User: The target is acetylglutamate kinase from Bacillales.

Target sequence: MRDVPNRYQGLPPRSAEMLYQIVRKFYRGAVSHFDVIQERKAEVLAAANPCRMSQDDTSLRQAIKTLFLEFHFYTTCWLQMELALYRLARKDERLAQVHEAFQPEWKKHLDVRERLEKTDACVDEQFQQDASAWKIAEQDAYRFGDMIFTVDERSLQALHDFYQAIETARKSG

Starting minibinder: MELPKITVEDVKRLFREMLKEAGLSDSYLNEYSERELKEMAVMFEFWLALRGIKAEDVDLDVFQRFYNFMMYGGFEDQ

This is the structural model for those sequences.
């Protein structure tokens, strides 16, 4: 007798219940990671002072790299929520409306996440000739091509609103 | 945090092994788009890093634990 039932229950095709569990899991992951990100921002700020006072940007580069790895995890959580919602939306118009309504927010986070696949290039962007990385760090407004991005209370509130809209739509059926 | 490197092809290979063990067709992999498999690989990298598992130590049992984490567990369990 096999008593490892999750091997068979978790395999494709994924049920709506499983997809909602995935949404909740990554929502909670993103929320818990917000505090980690604030700790990394404090470390970036501490490294910014030596960089401002000297030409040595080594500590600041490393601190920003660490922060951007945390940004990568946070935005991956957004992506995983969007992927699960997209699957749910194929069979539920209420969830399709939520997916469409939140596109500006989830698309922004996913676009940043895509750039963060090349983390070192993202870090280098903050140190280009016409940029002052320590000022960028103090303003908490990082450059990702044409986008300015950070993980702040605005981003977290958008995450909460996104999750709440999903849950409201789920419960109304 | 240093992320172990996991490719989409690694995920596909491990997924096919898991399906074979479960007696299921490789065609079940088609439920996942290339985008979804890429993101599964990224999430696997984070999951491995959190547990201190190196890419060279990844096998089917490790992948099955990760897959269960993706489907049922929270970040603090599994």
């Amino acid at each position: 007798m096999r008593d490892v039932p999750n091997r068979y229950q978790g395999l494709p095709p994924r049920s709506a219940e499983m997809l909602y569990q995935i949404v909740r899991k990554f929502y909670r992951g993103a929320v818990s990671h917000f505090d980690v990100i604030q700790e990394r921002k404090a470390e970036v700020l501490a490294a910014a002072n030596p960089c401002r006072m000297s030409q040595d940007d080594t500590s600041l580069r490393q601190a920003i790299k660490t922060l951007f790895l945390e940004f990568h995890f946070y935005t991956t959580c957004w992506l995983q929520m969007e992927l699960a919602l997209y699957r749910l939306a194929r069979k539920d118009e209420r969830l399709a409306q939520v997916h469409e309504a939140f596109q500006p927010e989830w698309k922004k986070h996913l676009d940043v996440r895509e750039r963060l696949e090349k983390t070192d290039a993202c870090v280098d962007e903050q140190f280009q000739q016409d940029a002052s990385a320590w000022k960028i760090a103090e303003q908490d407004a990082y450059r990702f091509g044409d986008m300015i991005f950070t993980v702040d209370e605005r981003s977290l509130q958008a995450l909460h609103d996104f999750y709440q809209a999903i849950e409201t739509a789920r419960k109304s059926g | 945090m240093e992320l172990p490197k996991i490719t989409v092809e690694d995920v596909k290979r491990l997924f096919r092994e898991m399906l074979k063990e479960a007696g299921l067709s490789d065609s079940y992999l088609n439920e996942y788009s290339e985008r979804e498999l890429k993101e599964m690989a990224v999430m696997f990298e984070f999951w491995l890093a959190l547990r201190g598992i190196k890419a060279e130590d990844v096998d089917l049992d490790v992948f099955q634990r990760f897959y269960n984490f993706m489907m049922y567990g929270g970040f603090e369990d599994q």

Every structure and binding effect discussed here is computed, not measured.

The first candidate changes binder phenylalanine 46 to tryptophan and glycine 73 to threonine. Phe46 rests against target His72 and Phe73, and Gly73's backbone hydrogen-bonds to target Lys25. True or false: relative to the start, these mutations would favor binding.

Model: False; they are predicted to disfavor it strongly. No reliable binding arrangement emerges. Either larger side chain might crowd its site.

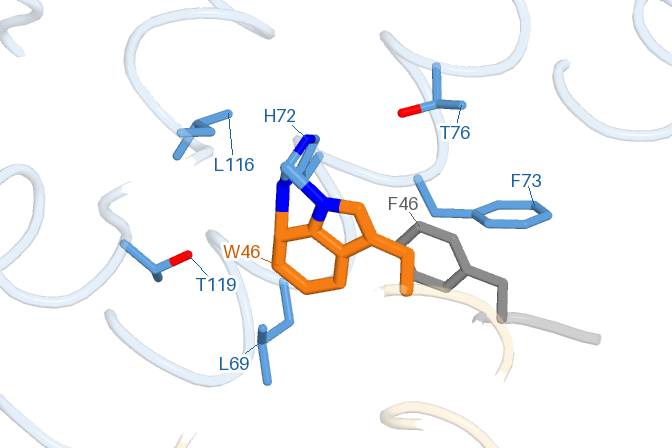
Binder phenylalanine 46 (gray) to tryptophan (orange), with target residues including His72 and Phe73 in blue. Only one of the repeated predictions is pictured each time, with dashes for its possible hydrogen bonds; only those that persist from model to model count as bonds in the text.

User: How does changing binder methionine 18 to alanine and leucine 50 to tyrosine fare? Met18 touches target Leu11, while Leu50 has no lasting contact.

Model: It fares better in the predictions and becomes the running best. Ala18 meets target Tyr8, Tyr50 reaches target Phe73, and binder Phe15 and Leu19 now cover target Leu11. The added aromatic contact may help, though neither mutation is tested alone.

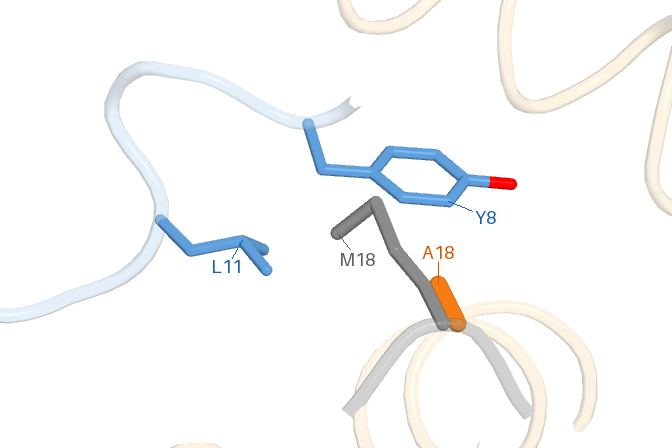
Binder methionine 18 to alanine, beside target Tyr8 and Leu11.

User: Next come binder phenylalanine 15 to methionine and serine 33 to aspartate. Phe15 covers target Leu11 and Pro12, and Ser33 grazes target Arg87. True or false: binding changes very little.

Model: False; predicted binding deteriorates. Asp33 engages target Tyr86 and Arg90, but Met15 keeps only target Pro12. Lost nonpolar coverage may outweigh the gain.

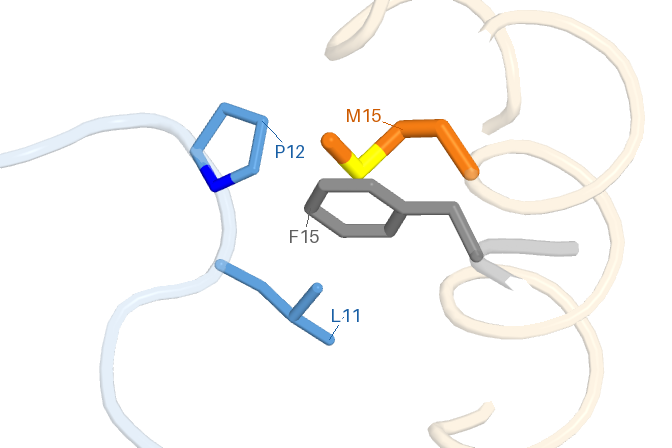
Binder phenylalanine 15 to methionine, beside target Leu11 and Pro12.

User: Take binder methionine 1 to glutamine and tyrosine 28 to serine. Met1 brushes target Leu69, and Tyr28 lies against target Pro12 and Pro13. Does this candidate hold on more tightly?

Model: Seemingly not; its modelled grip loosens greatly, leaving its placement uncertain. Aromatic rings pack well against prolines, so losing the tyrosine is a plausible cause.

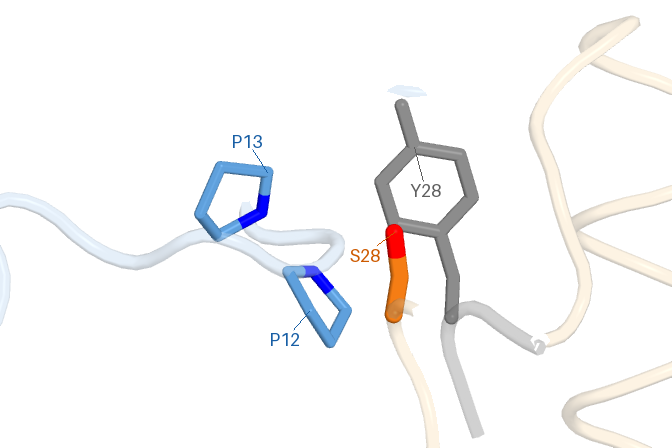
Binder tyrosine 28 to serine, beside target Pro12 and Pro13.

User: Characterise the effect of binder tyrosine 32 to isoleucine with phenylalanine 46 to glycine. Tyr32 contacts target Pro12 and Arg14, and Phe46 contacts target His72 and Phe73.

Model: Very unfavorable: predicted binding suffers, and no convincing complex forms. Both rings disappear and glycine may weaken the binder's third helix, but these effects cannot be separated.

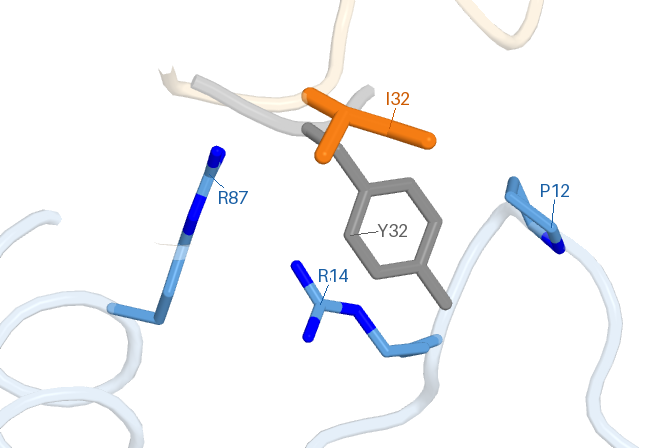
Binder tyrosine 32 to isoleucine, overlaid on the earlier pose near target Pro12, Arg14 and Arg87.

User: Binder Leu19 touches target Leu11, and binder Met43 touches target Phe26 and Phe73. Would changing leucine 19 to tyrosine and methionine 43 to alanine cost grip?

Model: Yes, its grip is expected to loosen sharply, with no dependable placement. Tyrosine may be too bulky there, or alanine may leave a hydrophobic gap.

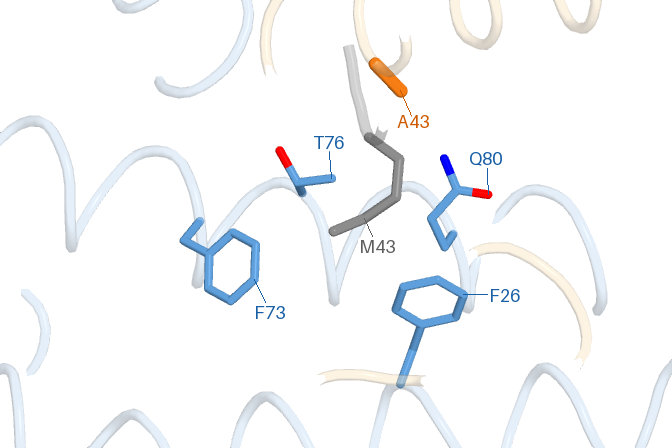
Binder methionine 43 to alanine, among target Phe26, Phe73, Thr76 and Gln80.

User: Now binder serine 33 to aspartate comes with valine 42 to alanine. Ser33 skims target Arg87, and Val42 leans on target Arg113. True or false: relative to the running best, this would favor binding.

Model: True, as predicted, and both mutations carry forward. Asp33, in a loop, hydrogen-bonds to target Tyr86 and forms a salt bridge with target Arg90, while Ala42 hardly reaches the target. The new polar contacts are a likely contributor.

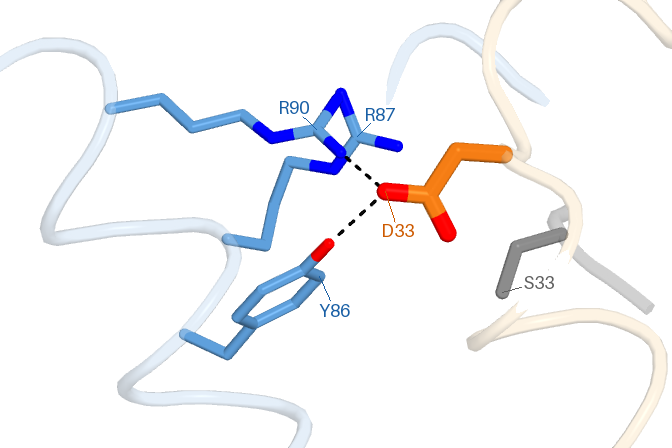
Binder serine 33 to aspartate, near target Tyr86, Arg87 and Arg90.

User: The binder's last residue only grazes target Arg28. How does changing it, glutamine 78 to tyrosine, fare?

Model: It is predicted to fare worse. Tyr78 finds no stable partner, and contacts elsewhere come and go without clearly explaining the decline.

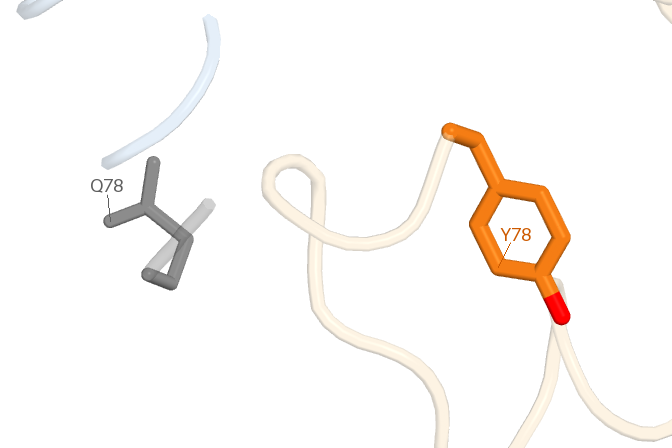
Binder glutamine 78 to tyrosine, with the old binder overlaid on the new pose and no target residue nearby.

User: Consider binder glutamine 64 to glutamate and glycine 74 to aspartate. Gln64 hydrogen-bonds to target Arg7 and touches target Tyr8, while Gly74 has no regular partner. True or false: binding changes very little.

Model: False; computed binding improves, making this the running best. Glu64 forms a salt bridge with target Arg7, and binder Met71 and Tyr72 reach target Met18. Charge pairing may help, though Asp74, which stays unengaged, could contribute indirectly.

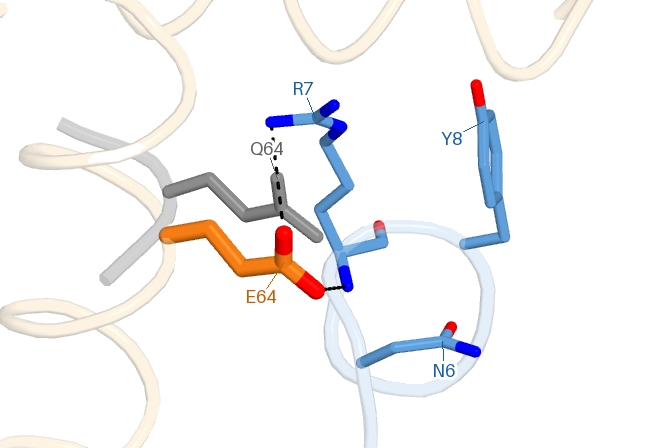
Binder glutamine 64 to glutamate, near target Asn6, Arg7 and Tyr8.

User: Binder Glu45, in the third helix, makes no lasting target contact. Does changing glutamate 45 to methionine tighten the hold?

Model: Seemingly not; the predicted grip loosens greatly. Met45 also lacks a partner, while binder Met1 and Leu3 lose target Asp120 and Glu117, respectively. Local contacts do not explain so large an effect.

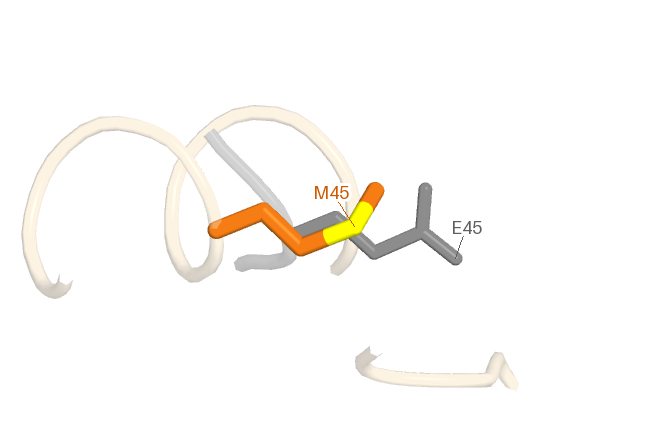
Binder glutamate 45 to methionine, with no target residue close enough to draw.

User: Characterise the effect of binder glutamate 64 to methionine. Glu64, in the fourth helix, pairs with target Arg7.

Model: Favorable: predicted binding improves, and the running best takes on Met64. It gives up the salt bridge and settles against target Tyr8 and Leu11, while binder Leu24 gains target Arg2 and Val4. Covering this nonpolar patch appears more valuable than the charge pair.

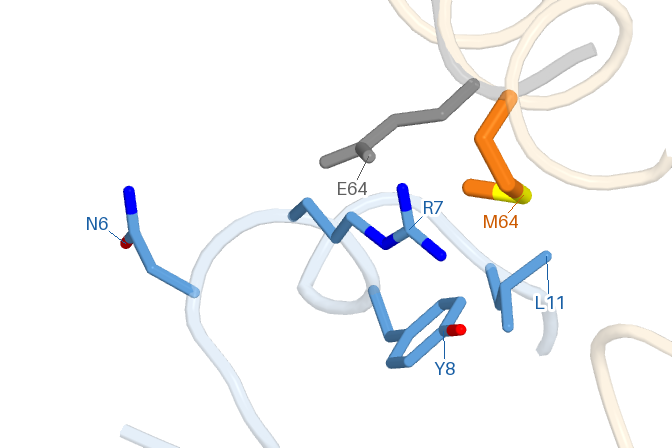
Binder glutamate 64 to methionine, near target Arg7, Tyr8 and Leu11.

User: Would the binder lose grip with glutamate 2 to serine and methionine 64 to glutamate? Glu2 has no regular partner, and Met64 covers target Tyr8 and Leu11.

Model: Yes, its modelled grip would loosen. Ser2 stays unengaged. Glu64 pairs with target Arg7 and touches target Tyr8 but misses Leu11, which again suggests that nonpolar coverage matters here.

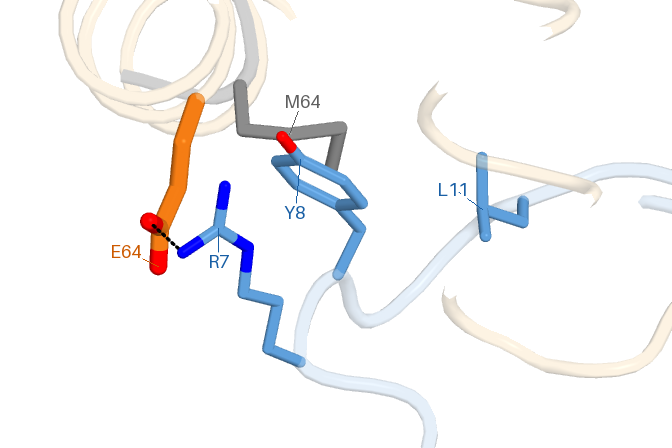
Binder methionine 64 to glutamate, near target Arg7, Tyr8 and Leu11.

User: Binder Asp77, in the tail, has no persistent target contact. True or false: aspartate 77 to glutamate would favor binding.

Model: False; predicted binding is about the same, so the running best stands. Glu77 also lacks a partner and keeps the charge, probably leaving little to change.

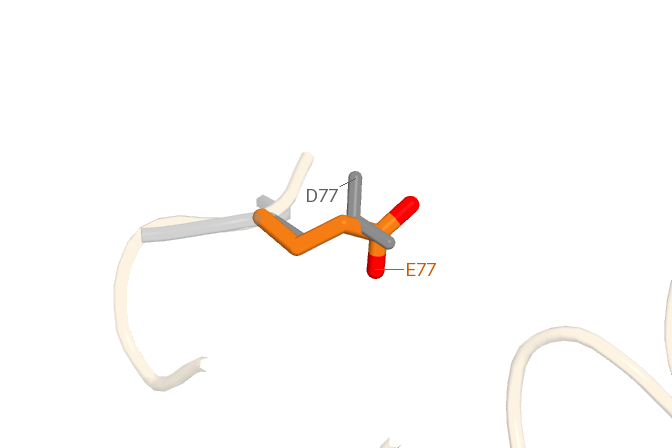
Binder aspartate 77 to glutamate, with no target residue close enough to draw.

User: How does binder aspartate 33 to serine with asparagine 68 to aspartate fare? Asp33 engages target Tyr86 and Arg90, and Asn68 hydrogen-bonds to target Arg7's backbone.

Model: It fares far worse in the predictions. Ser33 merely brushes target Tyr86, and Asp68 scarcely meets target Arg7. Serine lacks the charge for a salt bridge, and aspartate lacks asparagine's hydrogen-bond donor, so both losses may matter.

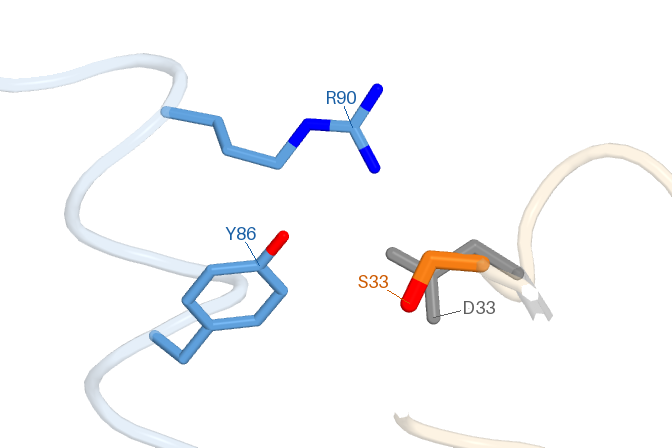
Binder aspartate 33 to serine, near target Tyr86 and Arg90.

User: Next are binder arginine 35 to lysine and methionine 71 to tyrosine. Arg35 pairs with target Glu82, and Met71 nestles among target Gly10, Arg14 and Ile22. True or false: binding changes very little.

Model: False; computed binding deteriorates severely. Lys35 keeps the salt bridge, but Tyr71 makes only glancing contacts, and binder Glu36 loses its pairing with target Arg14. Perhaps a rigid ring cannot fit where flexible methionine does.

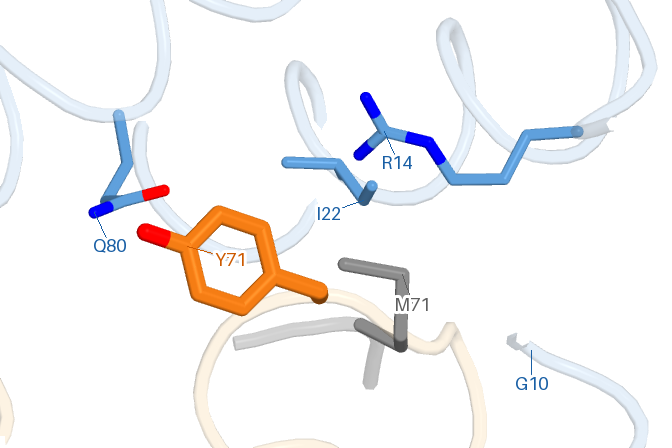
Binder methionine 71 to tyrosine, among target Gly10, Arg14, Ile22 and Gln80.

User: Does the binder hold on more tightly with leucine 3 to lysine and leucine 19 to alanine? Leu3 rests on target Glu117, and Leu19 on target Leu11.

Model: Seemingly not; its predicted grip is much looser. Lys3 only skims target Glu117, forming no salt bridge, and Ala19 loses touch with the target. Lost packing at either site could be responsible.

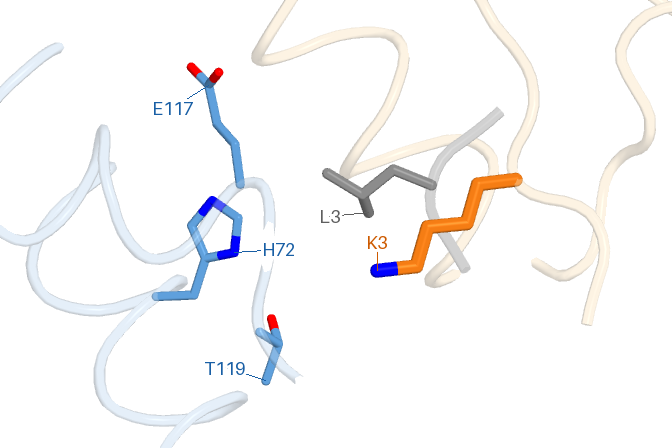
Binder leucine 3 to lysine, near target His72, Glu117 and Thr119.

User: Which design is best overall?

Model: The one that adds Ala18, Asp33, Ala42, Tyr50, Met64 and Asp74 in place of the starting binder's residues. It is predicted to bind far better than the start, with a confidently modelled interface.

Its sequence: MELPKITVEDVKRLFREALKEAGLSDSYLNEYDERELKEMAAMFEFWLAYRGIKAEDVDLDVFMRFYNFMMYGDFEDQ

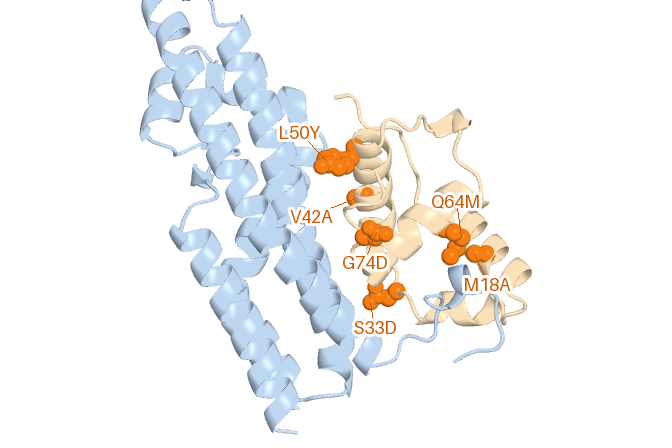
The whole final complex, with the target pale blue, the binder pale orange and side chains changed from the start as orange spheres.

User: What does this target want from a binder?

Model: The predictions favor nonpolar coverage of target Tyr8, Leu11, Pro12 and Pro13, supplied by binder Phe15, Leu19, Tyr28, Tyr32 and Met64. The preference for methionine over glutamate at 64 is the clearest, since most other evidence comes from paired mutations.

They also favor aromatic binder residues at 46 and 50 against target Phe73, and flexible methionines at 43, near target Thr76 and Leu79, and at 71, near target Gly10 and Ile22. Among polar contacts, binder Asp33 meets target Tyr86 and Arg90, and binder Asn68 bonds to target Arg7's backbone. The best model also pairs binder Arg35 with target Glu82, and binder Glu36 with target Arg14 and Arg87.

The predictions argue against shrinking those hydrophobic anchors, forcing larger rings into binder positions 46 or 71, or trading nonpolar coverage for a salt bridge at 64. They also favor keeping binder Glu45 over methionine: a residue without steady target contact is not necessarily free to change.